Student: What is the starting design, and how does it sit on its target?

Tutor: It is a 69-residue minibinder against a response regulator receiver protein from Desulfovibrionaceae.

Target: MPRFLVVDDSSSARRFLQGILTPLGECDMAASGMEAVLSVARAMEDGWRYDAIFMDIMMPEVDGLTACRKIREMEAAAGLDFCDISRIVVISCLSDSGHVLDAQFESGADVYLTKPVEVGAVQEVLRNLGLSGEQLIGMDGEEF

Starting design: PSIEERLLAAIEREEEAVKAEYRRKLEAVLASPGGGPLSPAYYRTRREYLAEMHELDIRRARVLARMAQ

Computed backbone of the complex, before any changes:
């Protein structure tokens, strides 16, 4: 079963994503970039990894882009194959395509979502990542 | 410069080349019909970029570990 990490300093934002993700797998929460890094470190020590991390980049202490970069560094230091690293979905209120590309290049994120986050957009991301239970259950079971 | 310092410099040059190549490719996908940031074409191109960057990250981590010895 997939394992998810949702990182946002807003409890309502975390609960929204949790509602979409818990039917598909286990969902852990972090309120900051530092908590997210610690959660990933703990998972790696325990011999597993998150399949996808949803990271809000507008957090006050350790920003989400810094947290993403640290996670990628940790995965590389552990020698993980590319197929085994976590998928990172960055969430931001920034819609300017120049900022989106810059954020993705600097963070190592797989996907970028703009706020307000819509259910359909999350489902499309999950489909692209091969983590959509709706697609697996409702279709031929081998798609994505 | 030490061997390790030369290896790090080479990795940085490769990173800048990969970033430049994929910035162009991703901008082209975004400009194409149906090529929005949630499209399969955008996702596939970004995965290619990330795979190249991950290989460089692995190489960097190995050099840094040697320097810390």
């Amino acid at each position: 079963m997939p394992r998810f990490l949702v990182v946002d300093d807003s409890s309502s934002a975390r609960r929204f994503l949790q509602g979409i993700l818990t039917p598909l797998g286990e969902c852990d929460m972090a309120a900051s970039g530092m908590e997210a890094v610690l959660s990933v470190a703990r998972a790696m020590e325990d011999g597993w990894r998150y399949d996808a991390i949803f990271m809000d980049i507008m957090m006050p202490e350790v920003d989400g882009l810094t947290a993403c970069r640290k996670i990628r560094e940790m995965e590389a230091a552990a020698g993980l194959d590319f197929c085994d690293i976590s998928r990172i979905v960055v969430i931001s209120c920034l819609s300017d395509s120049g900022h989106v590309l810059d954020a993705q290049f600097e963070s190592g994120a797989d996907v970028y979502l703009t706020k307000p986050v819509e259910v359909g957009a999350v489902q499309e991301v999950l489909r692209n990542l091969g983590l959509s239970g709706e697609q697996l259950i409702g279709m031929d079971g081998e798609e994505f | 410069p030490s061997i390790e310092e030369r290896l790090l410099a080479a990795i940085e040059r490769e990173e800048e080349a990969v970033k430049a190549e994929y910035r162009r490719k991703l901008e082209a996908v975004l400009a194409s019909p149906g090529g929005g940031p949630l499209s399969p074409a955008y996702y596939r191109t970004r995965r290619e970029y990330l795979a190249e960057m991950h290989e460089l990250d692995i190489r960097r981590a190995r050099v840094l570990a040697r320097m810390a010895q």

The binder's first helix lies against target Leu101, Asp102 and Phe105. A loop reaches target Leu113 and Asn128, and the second helix runs past target Gln104, Asp110 and Phe82 toward Ala76. All structures and binding outcomes here are computed from models, not measured.

Student: Is predicted binding preserved, improved or reduced when binder Ala61 changes to Tyr?

Tutor: Preserved. Ala61, on the second helix, only grazes target Ala76 and Ala77. The ring rests against both with no clear benefit, so the starting design stays.

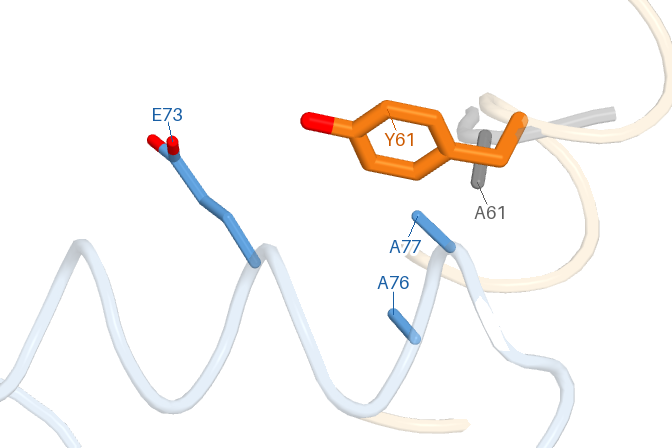
Ala61 to Tyr near target Ala76 and Ala77, with the old side chain gray, the new one orange and target residues blue. These views use one predicted model apiece and draw its polar contacts as dashes; only those that persist from model to model count as bonds in the text.

Student: Is Arg47 to Leu a predicted gain or loss?

Tutor: Seemingly a wash. Leucine keeps this second-helix position against target Phe82. It gives up a salt bridge to target Asp110 but also removes a positive charge beside target Arg87, and those effects may cancel.

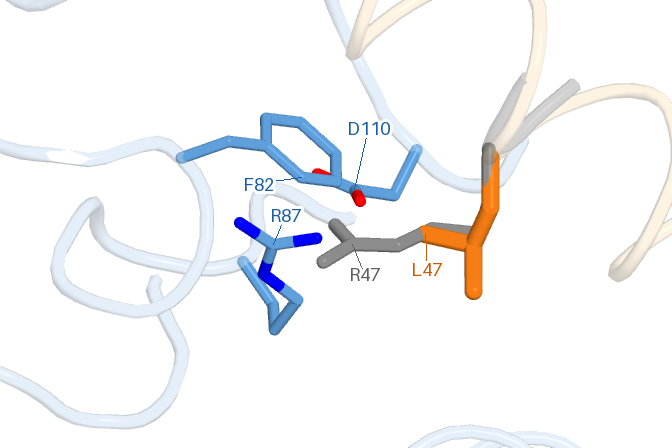
Arg47 to Leu, with target Phe82, Arg87 and Asp110.

Student: How would you tag His54 to Gln: better, worse or tie?

Tutor: Worse, as predicted. Both side chains hydrogen-bond to the target's Leu80 backbone and touch Phe82. Glutamine adds target Asp81 and Ile85, while binder Arg47 loses its salt bridge. The contacts give no clear cause, though histidine's flat ring may fit better.

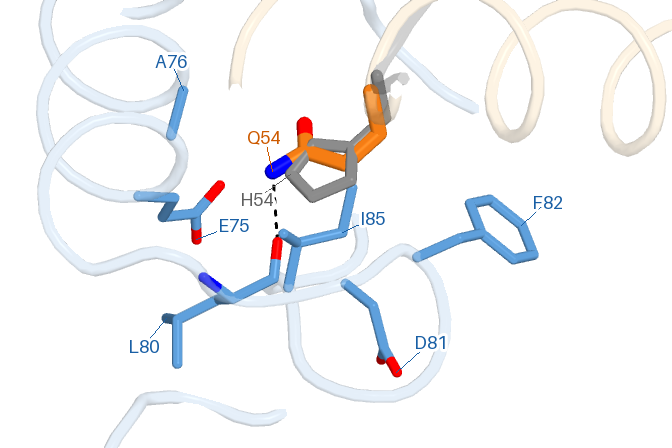
His54 to Gln, with target Leu80, Asp81, Phe82 and Ile85.

Student: What happens to predicted binding with Lys19 to Arg plus Leu50 to Gly?

Tutor: It improves, making this mutant the best design so far. Position 19, on the first helix, barely reaches target Phe105 either way. Leu50 presses on target Phe82, Gly108 and Asp110, whereas glycine only brushes Phe82. Binder His54 now meets target Ile85, and Ala61 meets Ala76. Removing bulk may let the second helix settle closer, but neither mutation is tested alone.

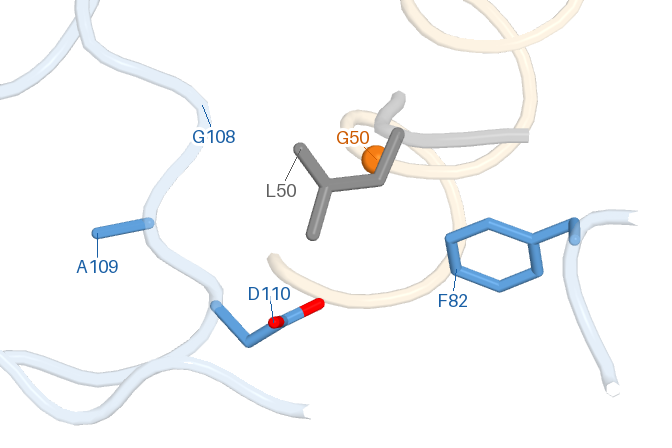
Leu50 to Gly, with target Phe82, Gly108 and Asp110.

Student: Is Arg46 to Asn with His54 to Tyr a gain or a loss?

Tutor: Seemingly a loss, by prediction. On the second helix, position 46 switches its hydrogen bond from the target's Ala109 backbone to that of Asp110. Tyr54 keeps histidine's contacts and adds hydrogen bonds to the target's Glu75 and Ala76 backbone. The extra contacts don't explain the decline, and either mutation could be responsible.

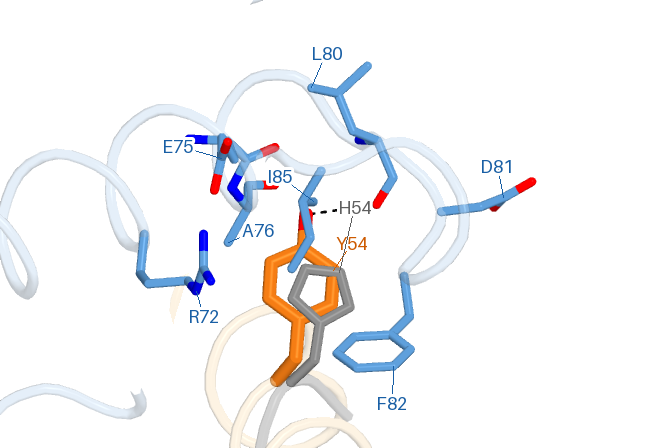
His54 to Tyr, with target Glu75, Ala76, Leu80 and Phe82.

Student: Better, worse or tie for Arg46 to Met alone?

Tutor: Better in the predictions, and it becomes the best design so far. Methionine trades the hydrogen bond to target Ala109 for packing against Gln104, and binder Arg23 gains contact with target Leu101. A flexible, nonpolar side chain may suit this spot because it covers the surface without burying a charge.

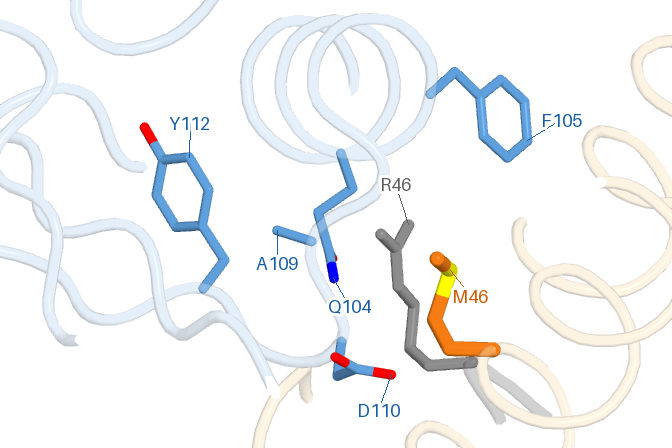
Arg46 to Met, with target Gln104, Ala109 and Asp110.

Student: Do Tyr43 to Asn and Arg47 to Ile preserve, improve or reduce binding?

Tutor: They are predicted to reduce it. Tyr43, early in the second helix, covers target Val111, Asn128 and Leu129, while asparagine hardly reaches Asn128. Binder Leu38 also loses its backbone hydrogen bond to Asn128. Ile47 still touches target Phe82, and leucine is tolerated there, so the missing ring is the likelier cause.

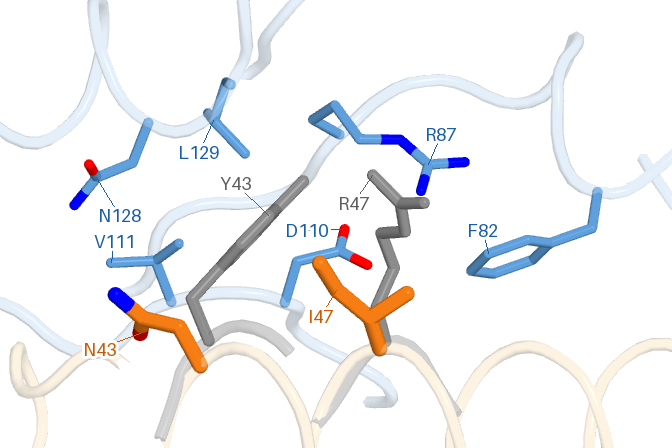
Tyr43 to Asn and Arg47 to Ile, with target Phe82, Val111, Asn128 and Leu129.

Student: Gain or loss for Tyr43 to Phe?

Tutor: Seemingly neither, in the model. Phenylalanine keeps target Val111 and Asn128 and exchanges Leu129 for Val125. Binder Leu38 again loses its hydrogen bond, this time without evident cost. That suggests the ring matters more than either that bond or the hydroxyl.

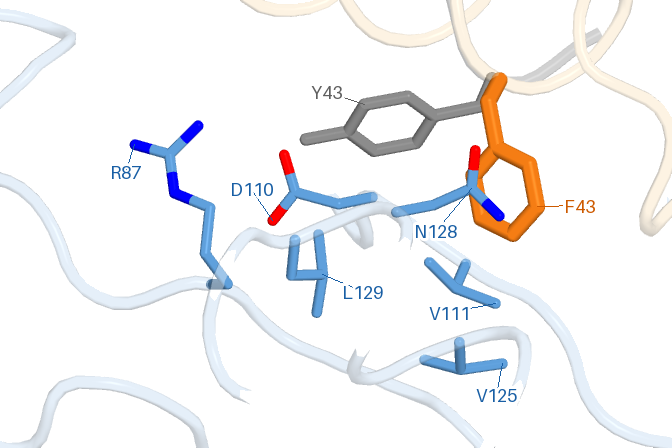
Tyr43 to Phe, with target Val111, Val125, Asn128 and Leu129.

Student: Which tag goes to Pro37 to Ile with Ile58 to Lys?

Tutor: Better, by prediction, and both carry forward in the best design so far. In the loop, position 37 moves from target Val100 to Tyr112. On the second helix, Lys58 retains contact with target Ala76 and Gly79 and adds a salt bridge to Asp81. Binder Ala61 gains target Ala77, while Leu30 leaves Leu101. Lysine offers both a greasy stem and a complementary charge, but the credit can't be divided.

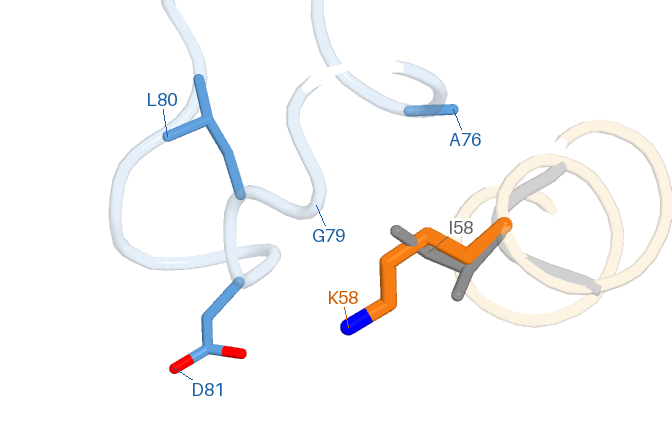
Ile58 to Lys, with target Ala76, Gly79 and Asp81.

Student: How does predicted binding respond to Ala61 to Glu?

Tutor: It is preserved. Glutamate touches target Ala76 as well as Ala77 but forms no salt bridge. Like tyrosine, it leaves this position looking permissive.

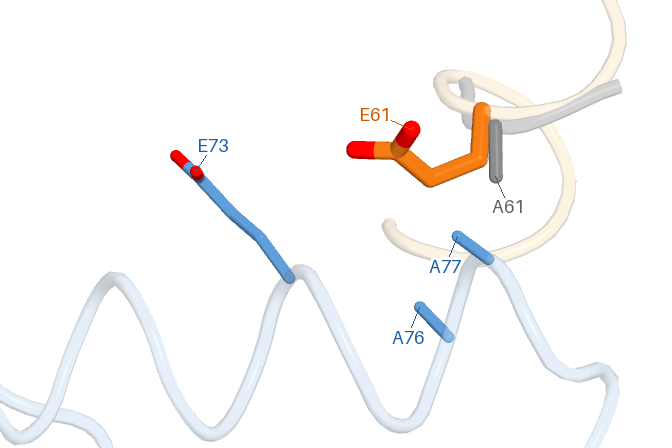
Ala61 to Glu, with target Glu73, Ala76 and Ala77.

Student: Would Pro40 to Ala with Asp57 to Lys be a gain or a loss?

Tutor: A predicted wash. Position 40, at the start of the second helix, only skims target Asn128 either way. Farther along, Lys57 abandons aspartate's salt bridge to target Arg69 and lies against Arg72, while binder His54 picks up target Glu75. That bridge appears dispensable.

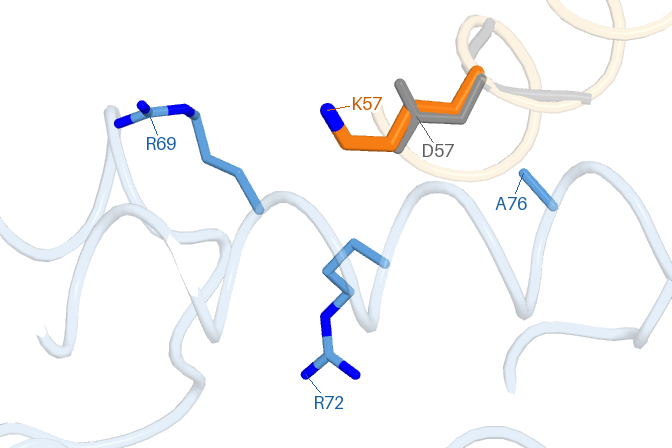
Asp57 to Lys, with target Arg69 and Arg72.

Student: Better, worse or tie for Leu38 to Tyr and Ser39 to Ala?

Tutor: A tie in the model. Tyr38 keeps leucine's contacts with target Leu113, Ala121 and Asn128, reaches Val125, and hydrogen-bonds to Thr114. Its loop neighbor at 39 still scarcely touches Asn128. The new bonds may merely replace bonds to water.

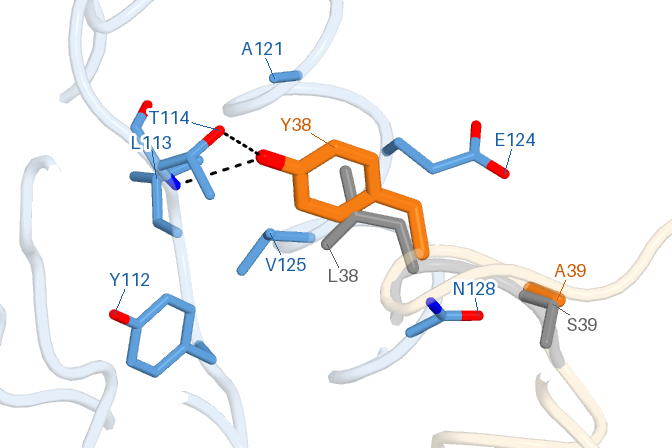
Leu38 to Tyr and Ser39 to Ala, with target Leu113, Thr114, Ala121 and Asn128.

Student: Is binding preserved, improved or reduced by Arg47 to Met with Tyr49 to Phe?

Tutor: Preserved, according to the predictions. Met47 stays on target Phe82 and lies against Arg87 and Asp110 without arginine's charge repulsion. Nearby, Phe49 meets target Phe105 just as tyrosine does, so that hydroxyl seems unnecessary.

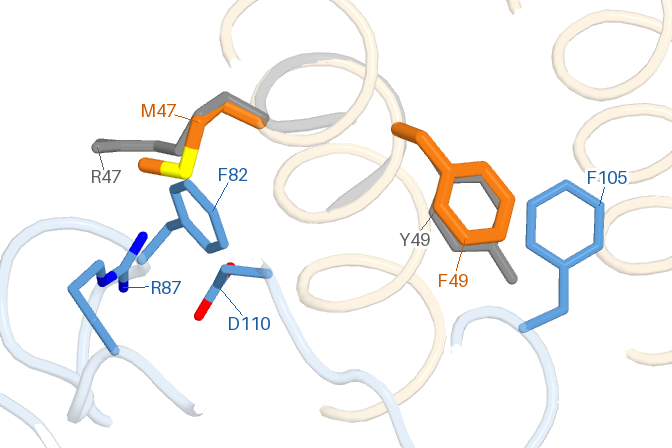
Arg47 to Met and Tyr49 to Phe, with target Phe82, Arg87, Phe105 and Asp110.

Student: Gain or loss for Gly50 to Trp with Lys58 to Arg?

Tutor: Seemingly a loss in predicted binding. Arg58 reproduces lysine's contacts, including the bridge to target Asp81. Where glycine barely touches, tryptophan presses on target Phe82, Phe105 and Gly108 and hydrogen-bonds to the Ala109 backbone. I suspect its bulk hinders the helix's seating, though the pair isn't separated.

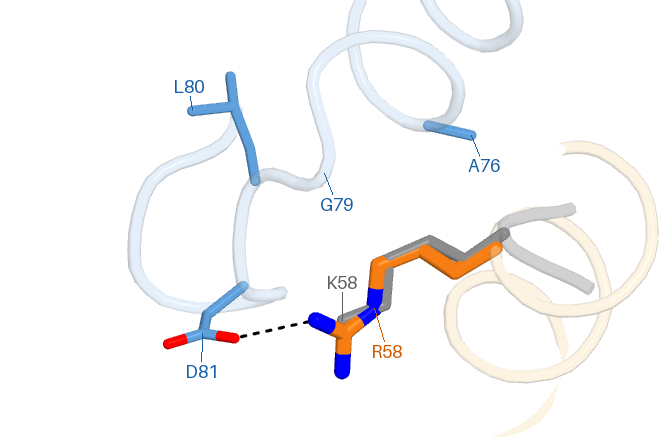
Lys58 to Arg, with target Ala76, Gly79 and Asp81.

Student: How would you tag Tyr22 to Val with Arg23 to Leu?

Tutor: Far worse, as predicted. On the first helix, Tyr22 just grazes target Phe105, while Arg23 lies across Leu101 and Phe105 and forms a salt bridge with Asp102. The mutant has no reliably modelled placement, so its contacts can't be read. Losing arginine's anchoring is plausible, but valine, a poor helix former, may contribute.

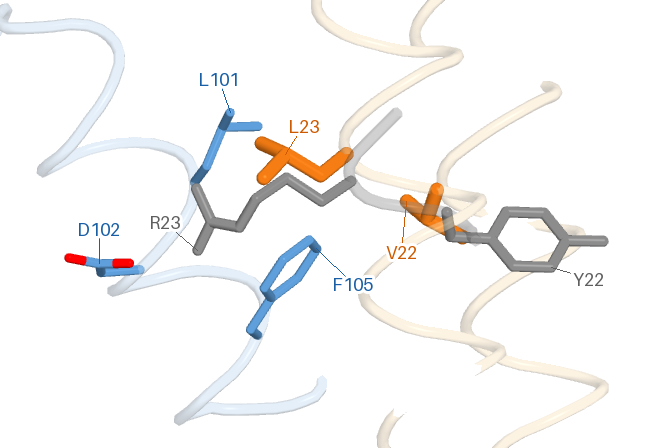
Tyr22 to Val and Arg23 to Leu, with target Leu101, Asp102 and Phe105.

Student: What do Met46 to Ser and Gly50 to Tyr do to predicted binding?

Tutor: They reduce it sharply. Serine replaces packing on target Gln104 and Asp110 with a hydrogen bond to Gln104. Tyr50 pushes against target Phe82, Ile85 and Gly108 and hydrogen-bonds to Arg72. Binder Leu38 leaves target Leu113, and Asp57 loses its salt bridge. Crowding at 50 and poorer coverage at 46 could both matter.

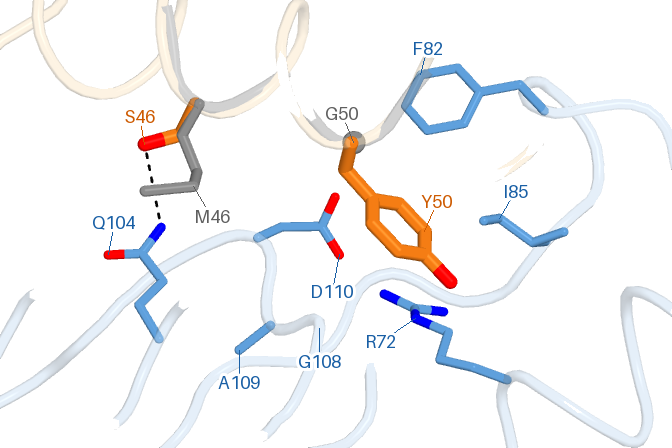
Met46 to Ser and Gly50 to Tyr, with target Arg72, Phe82, Gln104 and Asp110.

Student: Is Glu48 to Gln a gain or a loss?

Tutor: Seemingly neither, by prediction. This second-helix position makes no lasting contact with the target as either residue, so its charge probably matters little.

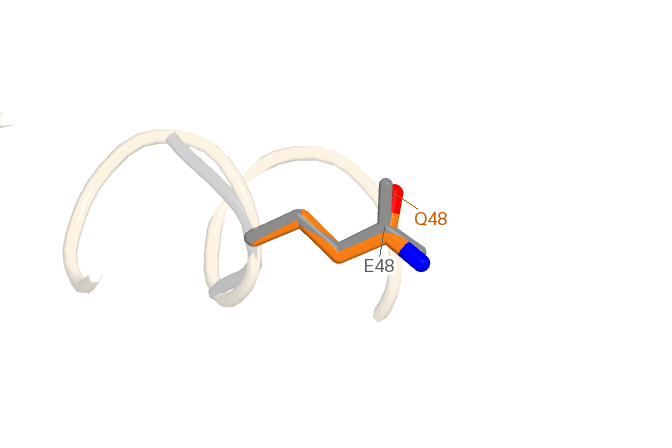
Glu48 to Gln, with no target residue close enough to be drawn.

Student: Better, worse or tie for Arg23 to Met with Ala51 to Pro?

Tutor: Worse in the model. Methionine keeps target Leu101 and Phe105 but cannot form the Asp102 salt bridge. Pro51 still touches target Phe82, yet proline can distort a helix. The first helix gains some packing, while binder Leu38 loses target Leu113 and Asn128, and Tyr43 loses Leu129. Either mutation could be at fault.

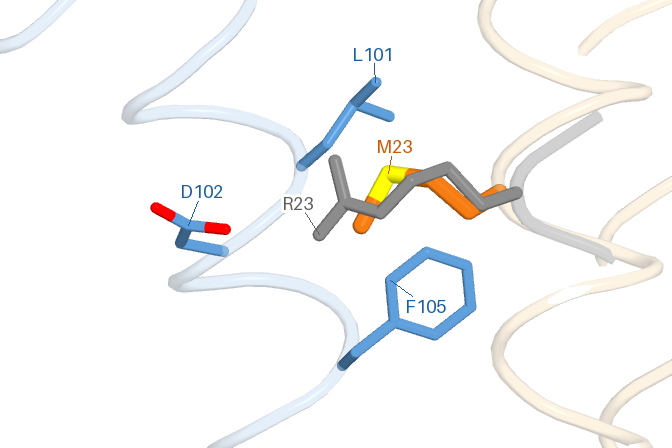
Arg23 to Met, with target Leu101, Asp102 and Phe105.

Student: Is predicted binding preserved, improved or reduced by Asp57 to Asn?

Tutor: Preserved. Asparagine drops the salt bridge to target Arg69 and only brushes Arg72 and Ala76, again suggesting that the bridge adds little.

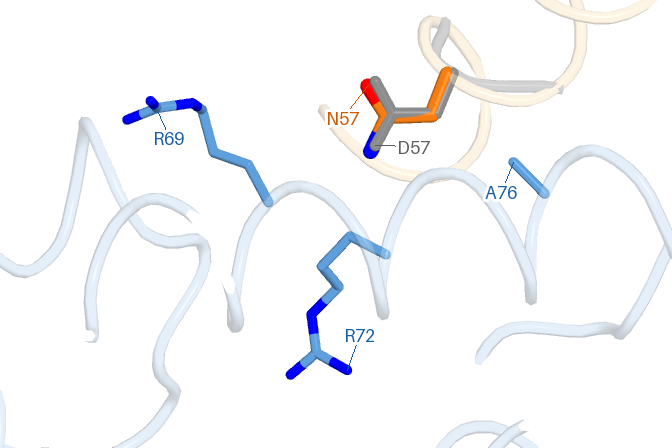
Asp57 to Asn, with target Arg69, Arg72 and Ala76.

Student: Which design is best overall?

Tutor: The one carrying Lys19 to Arg, Pro37 to Ile, Arg46 to Met, Leu50 to Gly and Ile58 to Lys. It is predicted to bind far better than the start, with a confidently modelled interface.

Final design: PSIEERLLAAIEREEEAVRAEYRRKLEAVLASPGGGILSPAYYRTMREYGAEMHELDKRRARVLARMAQ

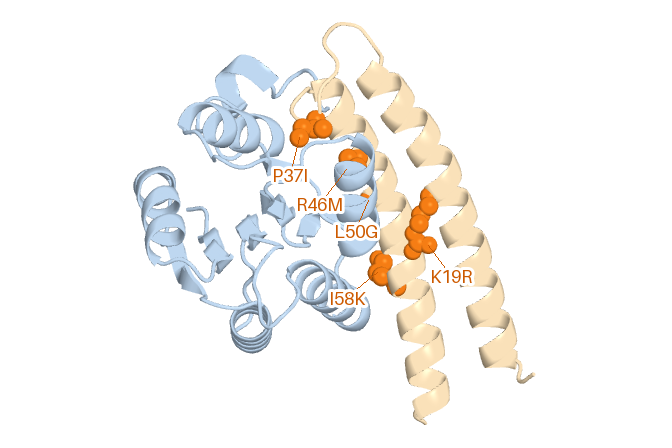
The final complex, with the target pale blue, the binder pale orange and side chains that differ from the start as orange spheres.

Student: So what does this target want from a binder?

Tutor: The predictions favor nonpolar coverage with well-placed charges. On the first helix, that means Arg23 paired with target Asp102, and Leu26 against Leu101 and Phe105. In the loop, Ile37 meets target Tyr112, and leucine or tyrosine at 38 covers Leu113. The second helix does well with an aromatic ring at 43 over target Val111, methionine at 46 against Gln104, a ring at 49 on Phe105, glycine at 50, histidine at 54 beside Phe82, and lysine at 58 near Asp81. Binder positions 47, 48, 57 and 61 appear tolerant.

The predictions discourage large rings at 50, small polar residues at 43 or 46, proline at 51 and removal of Arg23, though all of that evidence comes from paired mutations. They also discourage glutamine at 54, and they don't reliably reward extra contacts or hydrogen bonds.